The target is hydrogenase maturation factor HypA from the Terrabacteria group.

Target sequence: MPFWRRSPVPSHGSAPPHRKEDAMHEMALCRNVADIVLEEASRANAVRVSGIYLTIGYGRDIVEDLFETMLAWMLRDTIAAEAKLHLTRVPFTVQCDDCGHVFHVDVHDRSTWHCPRCSSTCYELNSGMEFYVNDIEIIGKTDLPDITA

Starting minibinder: MEKRRYRATLFPLDDGSDRYRLVIQPTRDGRVIRQSVYDAAKDSEEFREAKRALERLKRSGLPVRLGPLKRPVR

In silico complex, binder last:
């Protein structure tokens, strides 16, 4: 039985909201994103970062508005200060161990905790825990101030 | 009027060769207008030419989306 599936309700019901710990965790994630973006921009010899493309699974319990606000604050005095954030969210899905069907589990709806094809309660994570910087959009140093495409 | 943007994607071909593909795509309003494709072995003159084309694009002053980076966030 997958670790995350063993306790979907107890992990929500027995633990009070860890709002302080959740905010500190999101801040650490924002710091990691900012570091990655600036490192990659430096490797690309960028003078400005105009876009940041993130892929985040829905299994990562992230408050998008809070995350975006914190990230913007962390980047405010950097070459990425005006970067637009692009979020791609990945559905939370599992794969049935018995028949191989891929389906969605809503952790807040117990009626979804079984394979809709074969009724199995044995399944494993397929998608939804991703968190990575996929792309950045940069502007490089130009030798010609009026270069247009 | 929307500015022209560029997307540059570099990836291995995953067909058992040691070849890479660089795709350069001008875009407008989110749509790809056309593409230039460079397929080359990592140490070839063709690969070096592709890299030079990408460097010229970076110096154009237009936004260039670079990927895939695939940098995991811890």
């Amino acid at each position: 039985m997958p670790f995350w599936r063993r306790s979907p309700v107890p992990s929500h019901g027995s633990a009070p909201p860890h709002r302080k710990e959740d905010a500190m965790h999101e801040m650490a994630l924002c710091r990691n994103v900012a570091d990655i973006v600036l490192e990659e921009a430096s490797r690309a010899n960028a003078v400005r970062v105009s876009g940041i493309y993130l892929t985040i699974g829905y299994g990562r319990d992230i408050v998008e508005d809070l995350f975006e606000t914190m990230l913007a604050w962390m980047l405010r005095d950097t070459i990425a200060a005006e970067a637009k954030l692009h979020l791609t969210r990945v559905p939370f899905t599992v794969q049935c161990d018995d028949c191989g069907h891929v389906f969605h589990v809503d952790v807040h709806d117990r009626s979804t905790w079984h394979c809709p094809r074969c009724s199995s309660t044995c399944y494993e994570l397929n998608s939804g825990m991703e968190f990575y910087v996929n792309d950045i959009e940069i502007i490089g140093k130009t030798d010609l101030p009026d270069i247009t495409a | 009027m929307e500015k022209r943007r560029y997307r540059a994607t570099l990836f291995p071909l995953d067909d058992g060769s040691d070849r890479y593909r660089l795709v350069i795509q001008p875009t407008r309003d989110g749509r790809v207008i056309r593409q230039s494709v460079y397929d080359a072995a990592k140490d070839s003159e063709e690969f070096r030419e592709a890299k030079r084309a990408l460097e010229r694009l970076k110096r154009s002053g237009l936004p260039v989306r670079l990927g895939p980076l695939k940098r995991p966030v811890r």

All structures and binding effects described here were predicted by a model, not measured in a laboratory.

The first trial was V64Y, in the binder's fourth strand, where Val64 formed a backbone hydrogen bond with target Ile138. Predicted binding was much weaker, and no reliable complex emerged. Tyrosine can make the same backbone bond, so its large ring may have been hard to accommodate where the two strands paired.

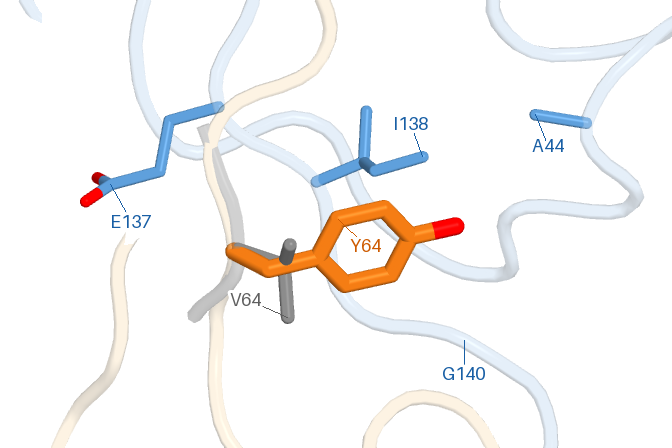
V64Y near target Ala44, Glu137, Ile138 and Gly140, with the old side chain in gray, the new one in orange and target residues in blue. Dashes in these pictures mark polar contacts in a single prediction; the text counts only contacts that most of the models share.

K58R replaced a lysine in the binder's helix that lay against target Ile138 and shared a backbone hydrogen bond with Gly140. The variant was far inferior by the score and could not be placed with confidence. Since the positive charge was kept, arginine's broader, flatter tip may have been the difficulty.

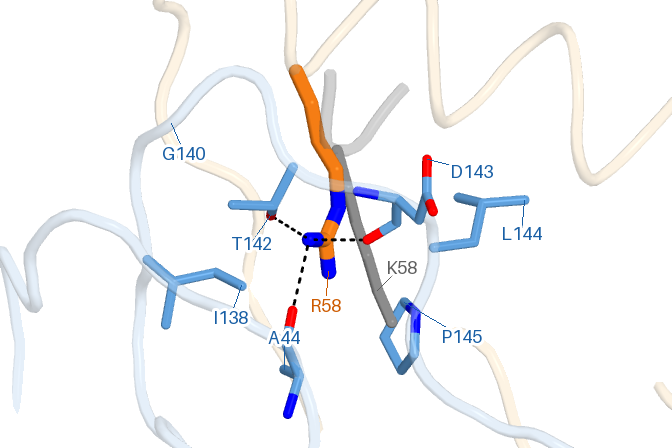
K58R with target Ala44, Ile138, Gly140, Thr142 and Asp143.

S36R changed a serine in the binder's third strand that had no consistent contact with HypA. Predicted binding became stronger, and this variant became the parent sequence. Arg36 made no lasting contact with the target either, so the interface did not explain the gain.

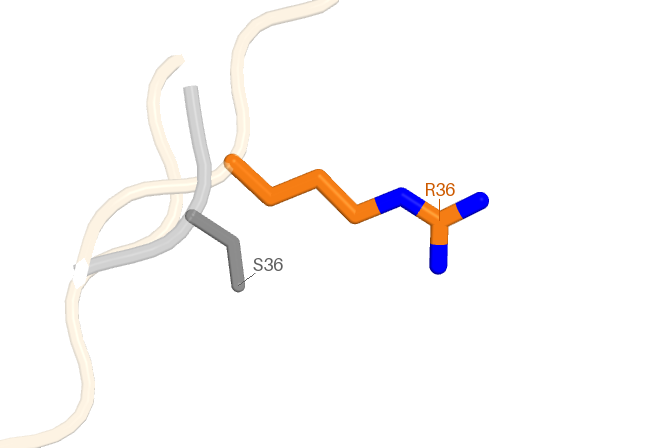
S36R, with no target residue close enough to draw.

Next came P63L, in the loop leading into the binder's fourth strand. Pro63 rested on target Glu137 and Ile139. By the score, the replacement was far inferior, and the binding arrangement became uncertain. Proline restricts the backbone in a way leucine cannot, which may have helped line up the following strand with the target.

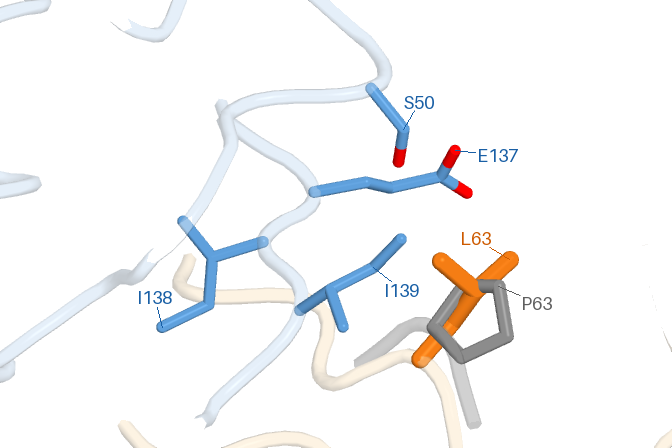
P63L beside target Ser50, Glu137, Ile138 and Ile139.

R65D reversed a charge in the fourth strand. Binder Arg65 lay across target Tyr53, Asp135 and Glu137, forming a salt bridge with Asp135. Predicted binding was far weaker, with no dependable complex to inspect. A short, negative side chain would probably lose both the salt bridge and the packing while facing two acidic residues.

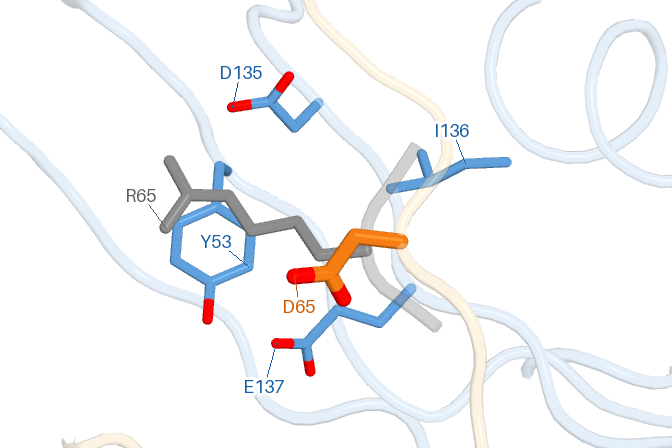
R65D opposite target Tyr53, Asp135, Ile136 and Glu137.

In T27I, the replaced threonine sat in the binder's second strand, without regular contact with the target. The result was superior by the score and was carried forward. Ile27 also stayed off the interface. Isoleucine suits strands well and might have affected the binder's own fold, but the contacts offered no explanation.

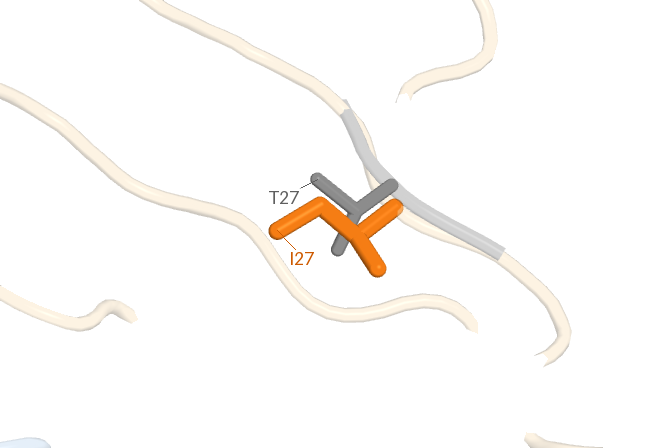
T27I, with no target residue within drawing range.

L10S/P26E/L57A altered the binder's first strand, second strand and helix together. None of the three original residues touched HypA consistently. Predicted binding was stronger, and all three replacements entered the parent sequence. The new residues made no steady target contacts themselves. Elsewhere, binder Lys58 gained a hydrogen bond to the backbone of target Ala44 and regained its packing on Ile138, while binder Arg7 lost a salt bridge with target Asp135. Replacing neighboring Leu57 might have repositioned Lys58, but no single replacement could be credited.

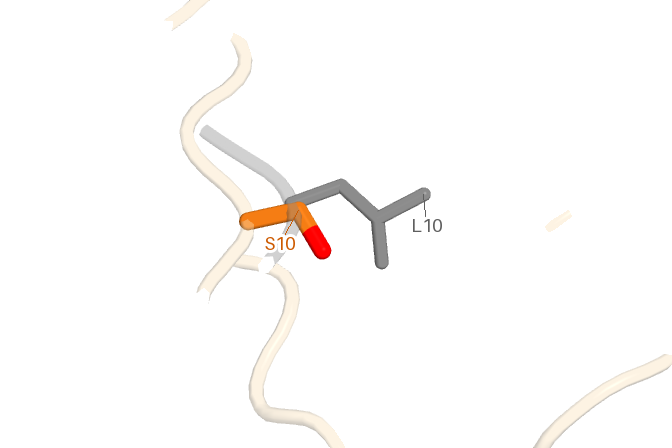
L10S, with no target residue near enough to show.

G67A added a methyl group in the binder's fourth strand, where Gly67 only grazed target Asn134 and Asp135. This variant was inferior by the score. Ala67 packed against Asp135, and new contacts appeared between binder Lys58, Lys70 and Pro72 and target Ala44, Asn134 and Tyr132, respectively. However, binder Leu69 stopped packing on target Asn134. Glycine may have allowed a backbone shape that suited the adjoining loop, and the extra contacts did not make up for its loss.

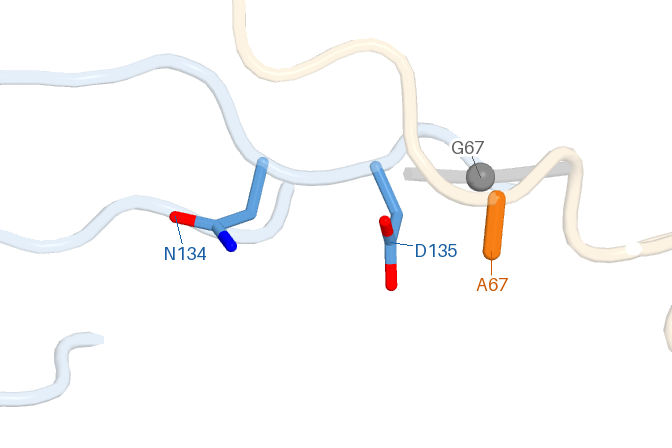
G67A next to target Asn134 and Asp135.

P63V returned to binder Pro63, which in the current parent sequence leaned on target Glu137. Predicted binding was much weaker, and the model found no convincing placement. Valine is close to proline in size and favors strands, which suggested that the proline ring mattered more than bulk.

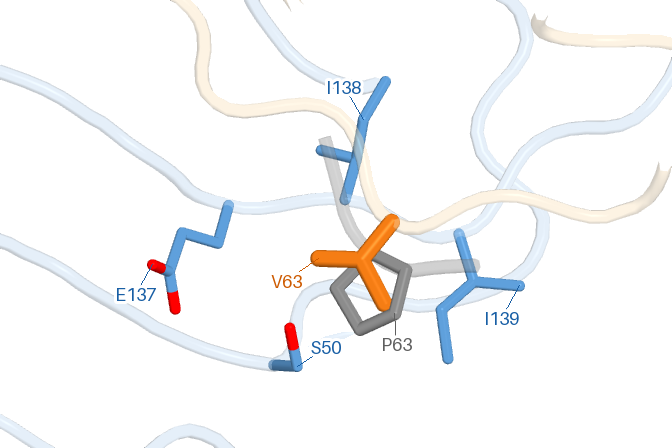
P63V among target Ser50, Glu137, Ile138 and Ile139.

L66A shortened a fourth-strand residue with two roles: binder Leu66 paired its backbone with target Ile136 and packed its side chain against Ile138. The outcome was far inferior by the score, with no trustworthy complex. Alanine retains the backbone groups, so the likely cost was the loss of hydrophobic cover over Ile138.

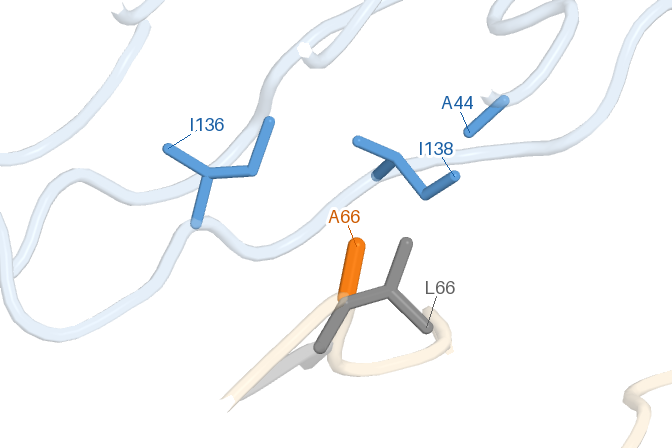
L66A with target Ala44, Ile136 and Ile138.

L69S put a small polar residue in the loop after that strand. Binder Leu69 nestled against target Glu40, Asn134, Asp135 and Ile136 and had a backbone hydrogen bond with Asn134. Predicted binding was weaker. Ser69 kept that bond and added hydrogen bonds to the backbone of Val133 and Asn134, while binder Lys70 gained packing on target Tyr132 and a backbone bond with Asn134. These polar gains apparently could not replace leucine's filling of the space between the target's helix and strand.

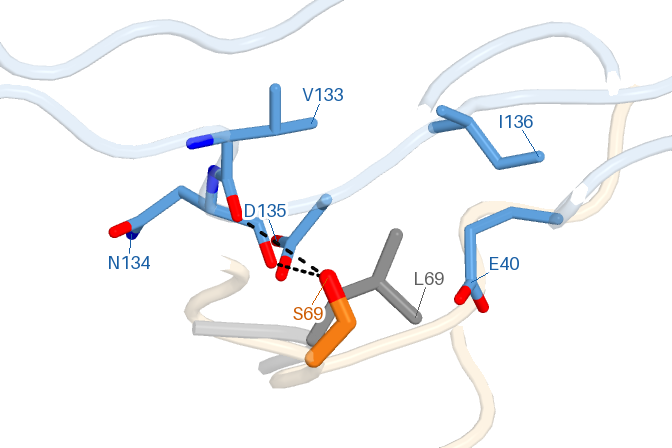
L69S near target Glu40, Val133, Asn134, Asp135 and Ile136.

R5H/V73M/R74Q changed both ends of the binder. Arg5, in the first strand, formed a salt bridge with target Glu137. In the tail, Val73 packed against target Leu29, Asn32, Val33, Phe131 and Tyr132 and paired its backbone with Phe131, while Arg74 hydrogen-bonded through its backbone to Asn32. Together the replacements were inferior by the score.

His5 and Gln74 only brushed the target. Met73 reached target Ile36 but lost Leu29 and the backbone bond to Phe131. Binder Lys70 lost its backbone bond with target Val133, and binder Arg65 and Leu69 lost packing on Glu137 and Ile136, respectively. In return, binder Arg7 bridged to target Asp135 and Leu69 touched Val133. Looser strand pairing and the missing Glu137 salt bridge were both plausible causes, but the replacements were not tested separately.

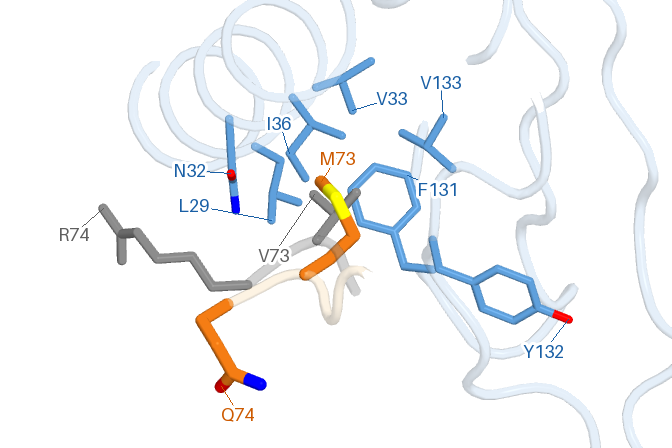
V73M and R74Q with target Leu29, Asn32, Val33, Ile36, Phe131, Tyr132 and Val133.

P63W placed a large aromatic residue where binder Pro63 met target Glu137. Predicted binding was far weaker, and the complex was too uncertain to read. Crowding was possible, but loss of proline's backbone constraint would also account for the leucine and valine results.

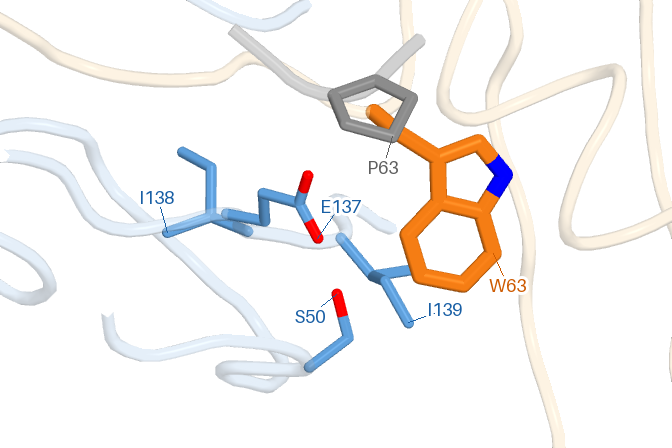
P63W alongside target Ser50, Glu137, Ile138 and Ile139.

R59K/P63Y/G67N combined three replacements. Arg59, in the binder's helix, packed against target Asp143 and formed a salt bridge with it; Pro63 touched Glu137, and Gly67 skimmed Asn134 and Asp135. The combination proved far inferior by the score and gave no reliable placement. Losing Pro63 could have been enough, so this trial said little about lysine at 59 or asparagine at 67.

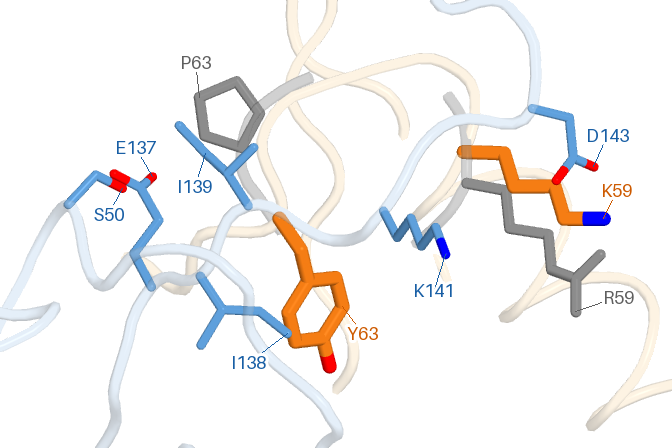
P63Y and R59K, with the variant overlaid on the earlier design's pose, near target Ser50, Glu137, Ile139, Lys141 and Asp143.

L66I swapped in an isomer of binder Leu66, the residue that paired with target Ile136 and covered Ile138. Predicted binding was essentially unchanged, and the parent sequence kept leucine. Ile66 preserved both interactions. Taken with L66A, this suggested that enough hydrophobic volume mattered more here than the exact branching.

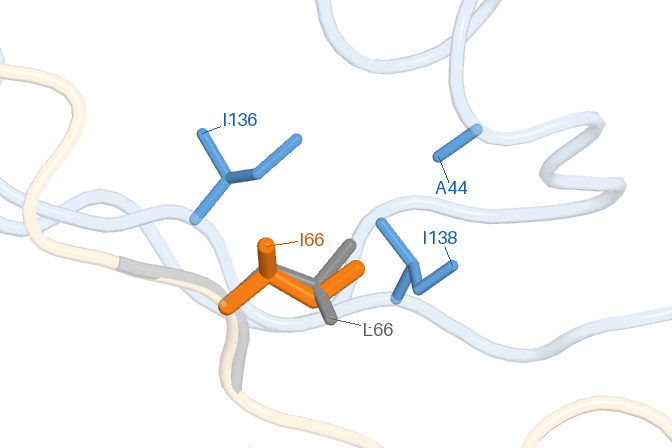
L66I beside target Ala44, Ile136 and Ile138.

I27T restored the original threonine in the binder's second strand, where Ile27 had no steady target contact. The score was about the same, and isoleucine stayed. Thr27 did not engage HypA either. The earlier benefit of isoleucine may therefore have depended on the surrounding sequence, which by now included the neighboring Glu26.

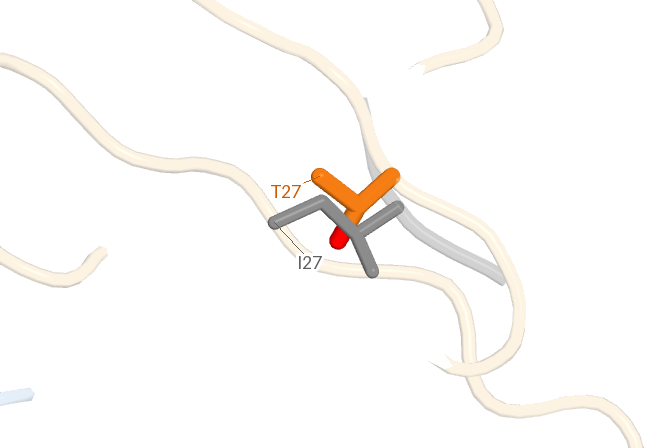
I27T, with no target residue close enough to display.

L62N/P63R/L69A changed the binder's loops on both sides of the fourth strand. Leu62 lightly touched target Ile138, Pro63 rested on Glu137, and Leu69 sat among Glu40, Asn134, Asp135 and Ile136, its backbone bonded to Asn134. Predicted binding was much weaker, with no credible complex. Removing the proline and shrinking Leu69 had each been costly before, so both were likely contributors, while the effect of L62N remained unknown.

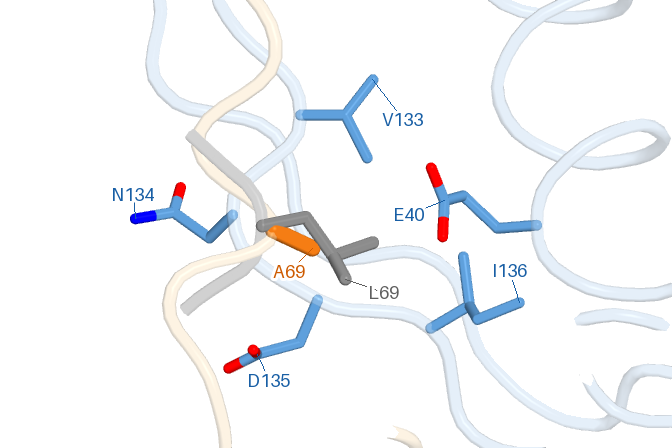
L69A with target Glu40, Val133, Asn134, Asp135 and Ile136.

The best design overall came from the seventh trial and carried L10S/P26E/T27I/S36R/L57A. It was far superior to the starting design by the score and had a confidently predicted interface, although none of its replacements made steady contact with HypA.

Final sequence: MEKRRYRATSFPLDDGSDRYRLVIQEIRDGRVIRQRVYDAAKDSEEFREAKRALERAKRSGLPVRLGPLKRPVR

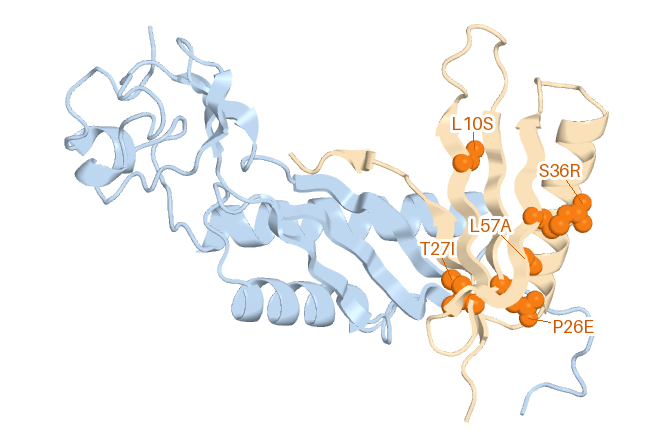
The final complex, with the target in pale blue, the binder in pale orange and the side chains that differ from the start as orange spheres.

For this target, the predictions favored a binder that ran along the strand from Phe131 to Ile138. Binder Val64, Leu66, Leu69, Lys70, Arg71 and Val73 supplied the backbone hydrogen bonds. The preferred side chains were leucine or isoleucine at 66 to cover target Ile138, and leucine at 69 between target Glu40 and Ile136. Val73 occupied the hydrophobic patch around target Leu29, Val33 and Phe131, though it was never varied alone.

Positive charges met the target's acidic residues: binder Arg65 paired with Asp135, Arg5 with Glu137, Arg59 with Asp143, and Arg71 with Glu39 and Glu40. Of these, only Arg65 was tested in isolation. The predictions also favored proline at 63, valine over tyrosine at 64, glycine over alanine at 67, and lysine over arginine at 58. They argued against replacing Pro63, putting an acid at 65, or trading the hydrophobic bulk at 66 and 69 for small side chains, even where that added hydrogen bonds.